# Mutating a minibinder against zinc-dependent sulfurtransferase SufU

Target, SufU: MSDLYREHILDHYRNPRNYGTLEPRDRSFEDSNPLCGDRVRIDLRLDNGTITDIAFSGRGCAISQASASILTEMVKGQSLDFVKELTADDLLEELGIPISPARRKCALLSLKVLKAAAYGLNEWPE

Starting binder: DDDDDDDRDRRRSEYLRFRLLRVARFRLRFFRRRGGGPDGREFRFYRQLLRYLRSNDRDDYRLARRLARDDDRFRDLRRLIRAYRRLVR

Structure prediction before any mutation:
């Protein structure tokens, strides 16, 4: 089972889903993890509170990029209320590998950016 | 060599099954957390997808496909389910 989680992370790192930018876009935010230089941008297209399209771009370690790729699959087609209810544990569980305290921000940068784009929240997610 | 091809197909099917399981389990867990009802088409689709992934049965596949038909929310999942079916024997 841990081999499949590692394969899942490498798959999303090497073949990122929804990679790029959206034009036109309704919401957008970009942020970085200053400790390691990871940078993630997320663009949203919305219709009546539903995410009809999503893209991410940026650069960083495998964990930050795979996390962003996985997160876009989790929320595409879902409501902004769905995004509001997502927790750090929801995303960490989808990664499925142990994340040290030092790498927690790598794993959660994408969710921080998504919540900022969606609601203007400027805090690390819980 | 035929043994190498069978191992590659088995590994691919295991990974595709893993991906499909993760999506279905996450969606069902999230629906339960929000108090989602069992009658929703999306909920029924993910339950049926789990059933198919446990059984590999043709009738379970056909029902999962029917529940996902003509719904843009499931477009990528339909592709994954078809790829998985082609690999299982």
């Amino acid at each position: 089972m841990s081999d499949l989680y590692r394969e899942h992370i490498l798959d999303h790192y090497r073949n990122p889903r929804n990679y790029g930018t959206l034009e036109p876009r309704d919401r957008s935010f970009e942020d970085s993890n200053p400790l390691c230089g990871d940078r993630v941008r997320i663009d949203l297209r919305l219709d009546n509170g539903t995410i009809t399209d999503i893209a991410f771009s940026g650069r960083g370690c495998a964990i930050s990029q795979a996390s962003a790729s996985i997160l876009t699959e989790m929320v595409k087609g879902q409501s902004l209320d769905f995004v509001k209810e997502l927790t750090a544990d929801d995303l960490l569980e989808e990664l499925g590998i142990p994340i040290s305290p030092a790498r927690r921000k790598c794993a959660l940068l994408s969710l921080k950016v998504l919540k900022a784009a969606a609601y203007g929240l400027n805090e690390w997610p819980e | 060599d035929d043994d190498d091809d069978d191992d590659r197909d088995r590994r691919r099917s295991e990974y595709l099954r893993f991906r499909l399981l993760r999506v279905a389990r996450f969606r069902l867990r999230f629906f339960r957390r929000r108090g989602g009802g069992p009658d929703g088409r999306e909920f029924r689709f993910y339950r049926q997808l789990l059933r198919y992934l446990r059984s590999n049965d043709r009738d379970d596949y056909r029902l999962a496909r029917r529940l996902a038909r003509d719904d843009d929310r499931f477009r990528d999942l339909r592709r994954l389910i078809r790829a998985y079916r082609r690999l299982v024997r």

All structures and binding outcomes here were predicted by computation, and none was measured in an assay.

## The M74/F82 patch and the target's first helix

Round 1 made F26L in the starting binder, which was the first template (the best design so far). With this mutation, predicted binding appeared diminished. F26, in the binder's first helix, had rested against target M74, F82, L86 and D90. Leucine reached only M74 and F82, suggesting that it was too small to span this largely hydrophobic patch.

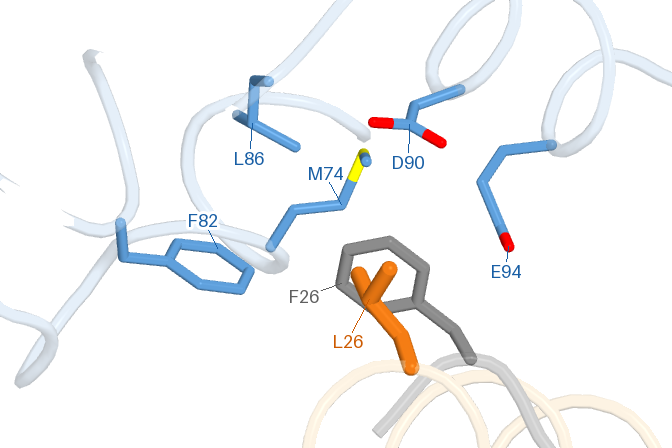
F26L beside target M74, F82, L86 and D90, with the old side chain gray, the new one orange and target residues blue. Here and below, any dashes link polar atoms that lie close in one sampled model; a bond that most other predictions lack is treated as absent in the text.

Round 2 compared the F18D, R19E and R33M variant with the template, and its predicted binding was judged far worse. Binder F18 had covered target M1, L4, Y5 and H8, while binder R19 and R33 had formed salt bridges with target E73 and D90, respectively. The variant could not be placed reliably. Losing an aromatic ring and becoming more negative against an acidic surface were both plausible causes.

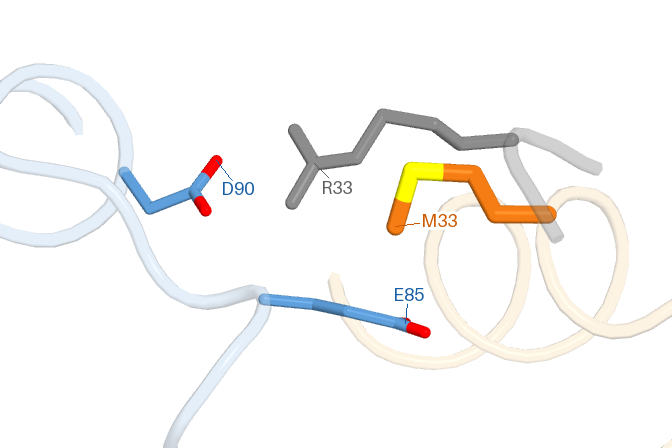
R33M near target E85 and D90, with the variant laid onto the earlier design's pose.

In round 3, F26W, R27S and R33Y left predicted affinity far below the template's. Binder R27 had hydrogen-bonded to the backbone of target M74, and binder R33 to that of target E85. No dependable pose emerged, so any crowding by tryptophan could not be separated from the loss of these flanking arginines.

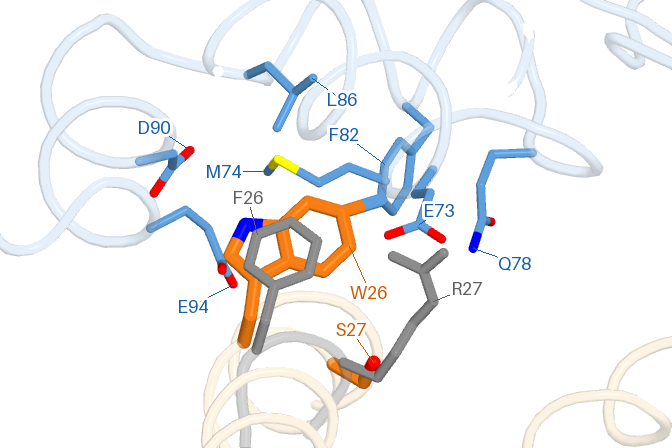
F26W and R27S with target M74, Q78, F82 and L86.

The outcome of R11H, Y15F and F26Y in round 4 was a large loss of predicted binding. Binder R11 had lacked a steady partner, whereas binder Y15 had lain along target E7, H8 and D11, hydrogen-bonding to the last. The mutations removed that hydroxyl and added another at position 26, where burial might be costly. With the new pose uncertain, the cause stayed open.

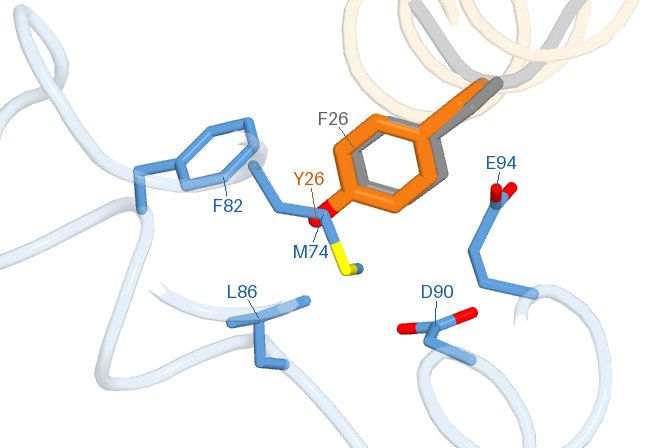
F26Y with target M74, F82, L86 and D90.

With F26M, R27H and R58A in round 5, modelled binding appeared weaker. Binder M26 touched target M74 and E94 but gave up F82, L86 and D90. Binder H27 only grazed target Q78 and lacked the arginine's backbone hydrogen bond. Position 58, in the binder's third helix, made no lasting contact in either form, so the first two mutations were the likelier causes.

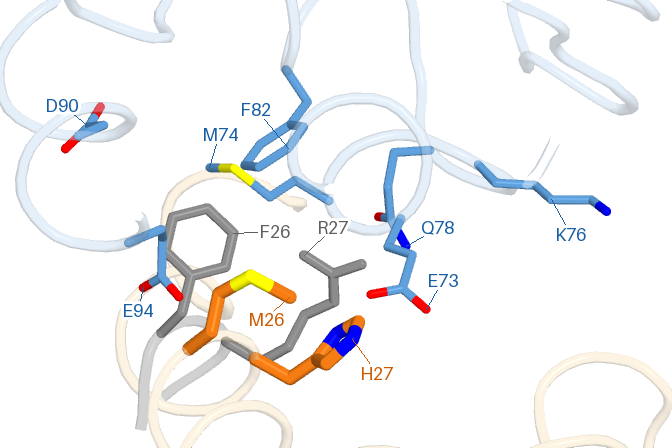
F26M and R27H with target M74, Q78, F82 and E94.

The round 6 variant, F18L with R27M and E42D, was predicted to bind far worse than the template. It replaced the ring lying on target L4, Y5 and H8, removed the arginine bonded to target M74, and shortened an acid in the binder's second helix that had brushed target Q78. The complex was too uncertain to show what the replacements did.

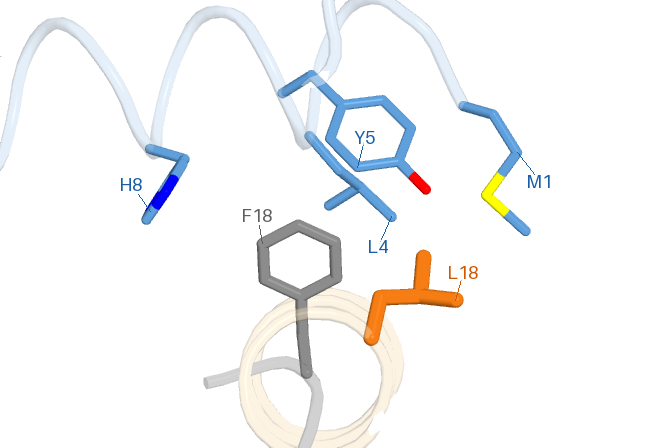
F18L with target M1, L4, Y5 and H8.

In round 7, Y15N, F18T and R27L lowered predicted affinity. Neither small polar residue kept a steady hold on the target's first helix, where both rings had rested. The binder shifted: its L27 and F31 met target F82, and its R22 moved from target Y5 to H8. The rings probably helped hold the original pose, although their effect was not isolated.

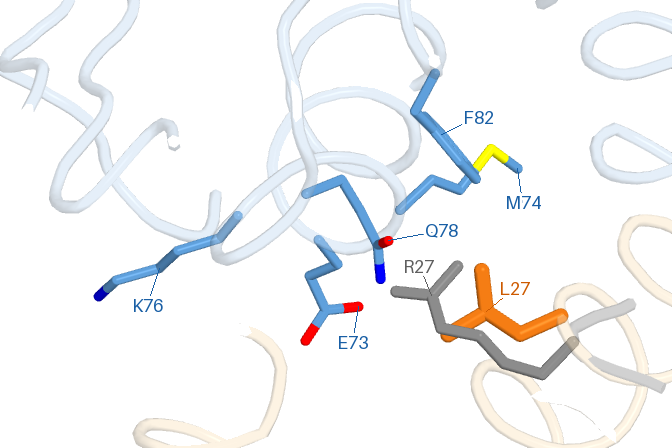
R27L with target M74, Q78 and F82.

Round 8 tested F26M alone, and the outcome was a loss of predicted binding. As in round 5, methionine contacted target M74 and E94 while missing F82, L86 and D90. A flexible hydrophobic chain apparently could not replace the broad, rigid phenyl ring. The starting binder remained the template.

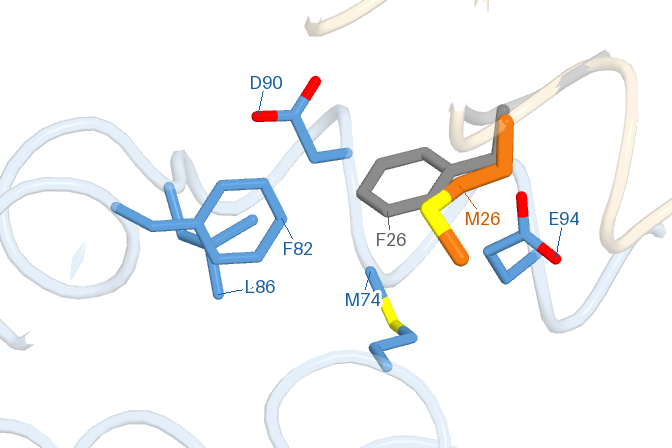
F26M with target M74, F82, L86, D90 and E94.

## Polar contacts at target Q78 and E94

With E42D alone in round 9, predicted binding appeared unaffected, and the mutation was not kept. Binder E42 had only skimmed target Q78, so little was lost when the shorter aspartate made no steady contact. This pointed to F18L, R27M or both as the source of the round 6 loss.

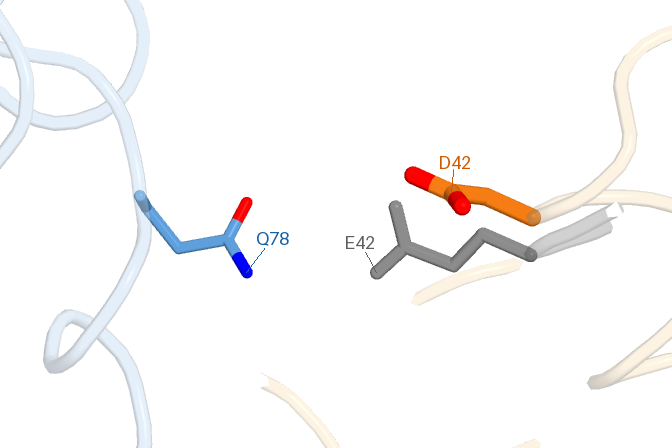
E42D near target Q78.

Round 10 set R22T against the template, and its predicted binding was judged equivalent. Binder R22 had leaned on target Y5, hydrogen-bonded to it and to the target E93 backbone, and paired with target E94. Threonine retained just a faint touch on E94. The contacts did not explain this tolerance, though polar bonds often barely repay the cost of displacing water. The template kept R22.

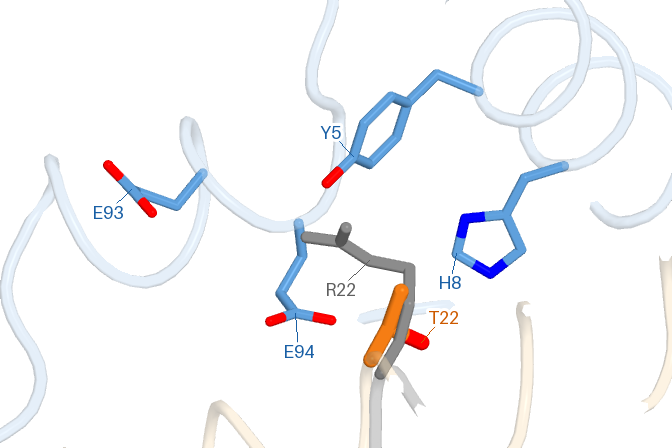
R22T with target Y5, H8, E93 and E94.

## Along the binder's first helix

In round 11, F30I improved predicted affinity over the template. Phenylalanine had contacted target F82 and E85, whereas isoleucine lay against F82 and L86, a more hydrophobic pairing. Binder V23 also gained contact with target E73 and M74, and binder R27 bonded to the E73 backbone. The smaller, branched side chain may have let the helix settle closer. This variant became the template.

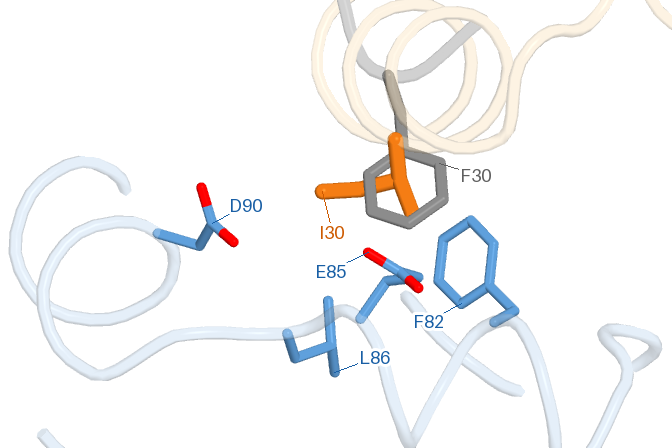
F30I with target F82, E85, L86 and D90.

The outcome of Y15F in round 12 was a large loss of computed binding, so tyrosine stayed. The ring still lay on target E7, H8 and D11, but without its hydroxyl it could not hydrogen-bond to D11. That bond seemed important in this template, though it need not matter equally in every sequence.

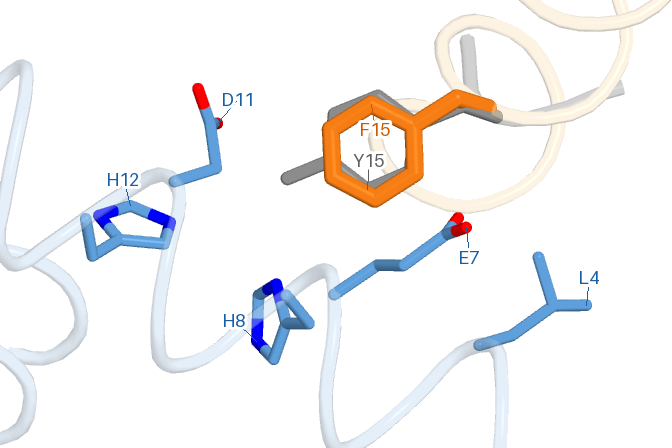
Y15F with target E7, H8 and D11.

With R22L, V23M and R27H in round 13, predicted binding appeared enhanced. Binder L22 exchanged the arginine's polar bonds for packing against target Y5 and H8, and binder M23 kept valine's partners, target E73 and M74. Binder R27 had bonded to the backbone of target E73, M74 and K76; histidine kept only the M74 bond while nestling against M74, Q78 and F82.

Snugger packing may have outweighed the lost bonds, but no single mutation could be credited, and R27H had also been part of the round 5 loss. All three were carried into the template.

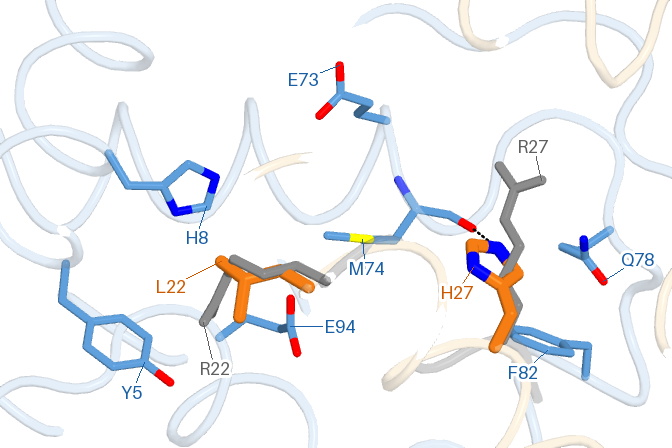
R27H and R22L with target Y5, H8, M74, Q78 and F82.

The round 14 variant, E14Q with Y15F and E42Q, was judged equivalent to the template in predicted binding and was not adopted. Binder Q14 still touched target L4, and binder Q42 preserved the glutamate's hydrogen bond to target Q78. Binder F15 again lacked the bond to target D11, and binder R19 lost its salt bridge to target E73. The contacts did not explain the contrast with round 12. The newer template or the removal of two negative charges may have compensated.

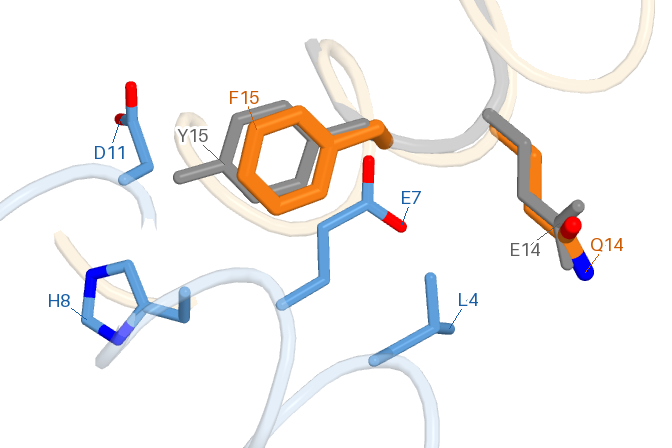
Y15F and E14Q with target L4, E7, H8 and D11.

In round 15, R34V retained the template's predicted affinity and was not carried forward. Binder R34 had stretched across target D81, F82 and E85, while valine reached only E85. The extra reach apparently contributed little at this end of the helix.

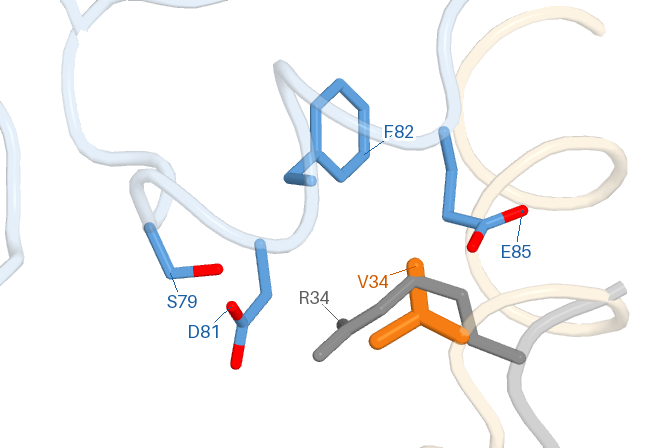
R34V with target D81, F82 and E85.

The outcome of F18V, H27Y and D76N in round 16 was a loss of predicted binding. Binder V18 held on to target L4 and Y5 but no longer reached H8. Binder Y27 kept the backbone bond to target M74 but lost target Q78, as did binder E42. In the binder's fourth helix, N76 made only a glancing new contact with target E73. Thinner coverage at positions 18 and 27 was a plausible cause, and the template stood.

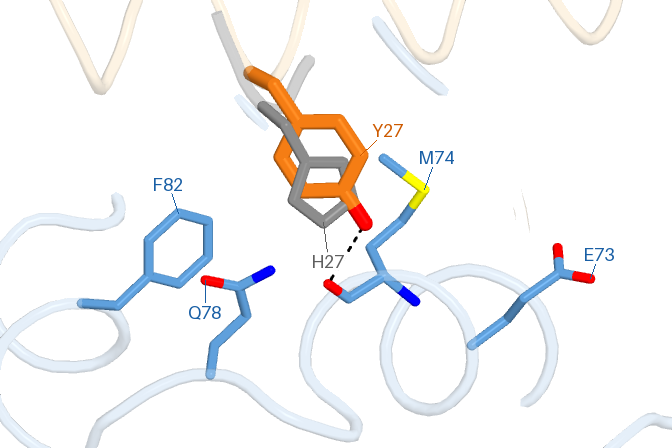
H27Y with target E73, M74, Q78 and F82.

## The loop after the binder's first helix

With P38E in round 17, predicted binding appeared unchanged, and proline was kept. Neither residue made steady contact with the target, which probably explained why added charge and flexibility made no real difference.

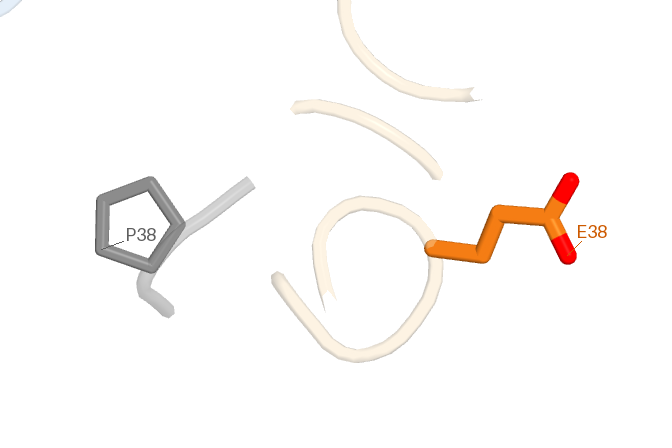
P38E with the old binder laid onto the new pose and no target residue close enough to draw.

## The whole interface

The best design came from round 13 and carried R22L, V23M, R27H and F30I. It was predicted to bind far better than the starting binder, with a confidently modelled interface.

Final binder: DDDDDDDRDRRRSEYLRFRLLLMARFHLRIFRRRGGGPDGREFRFYRQLLRYLRSNDRDDYRLARRLARDDDRFRDLRRLIRAYRRLVR

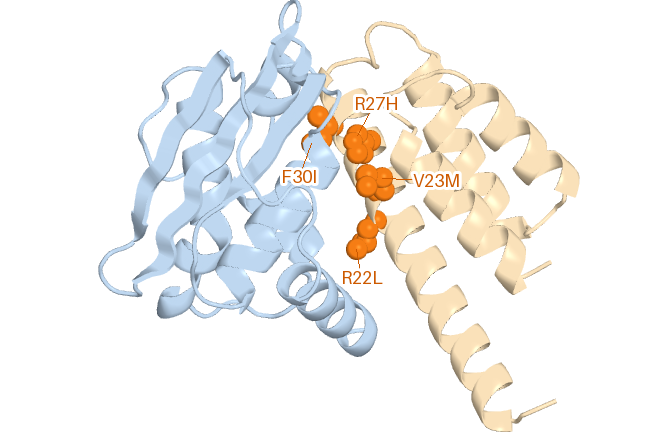
The final complex, with the target pale blue, the binder pale orange and side chains that differ from the start as orange spheres.

The predictions favored one binder helix spanning two target surfaces. Against the target's first helix, they favored aromatic Y15 and F18 on the binder, with tyrosine the safer choice at 15 for its bond to target D11. Against target M74, F82 and L86, they favored phenylalanine at binder position 26 and isoleucine at 30. Between these surfaces and beside F26, binder L22, M23 and H27 were favored as a set, combining packing with a backbone hydrogen bond.

Binder R19, R29 and R33 paired with the surrounding target acids, although their individual worth was untested. Positions 22, 34, 38 and 42 each tolerated a single substitution. The predictions argued against leucine or methionine at 26 and, less directly, against larger rings there or smaller residues at 18, which were tried only alongside other mutations.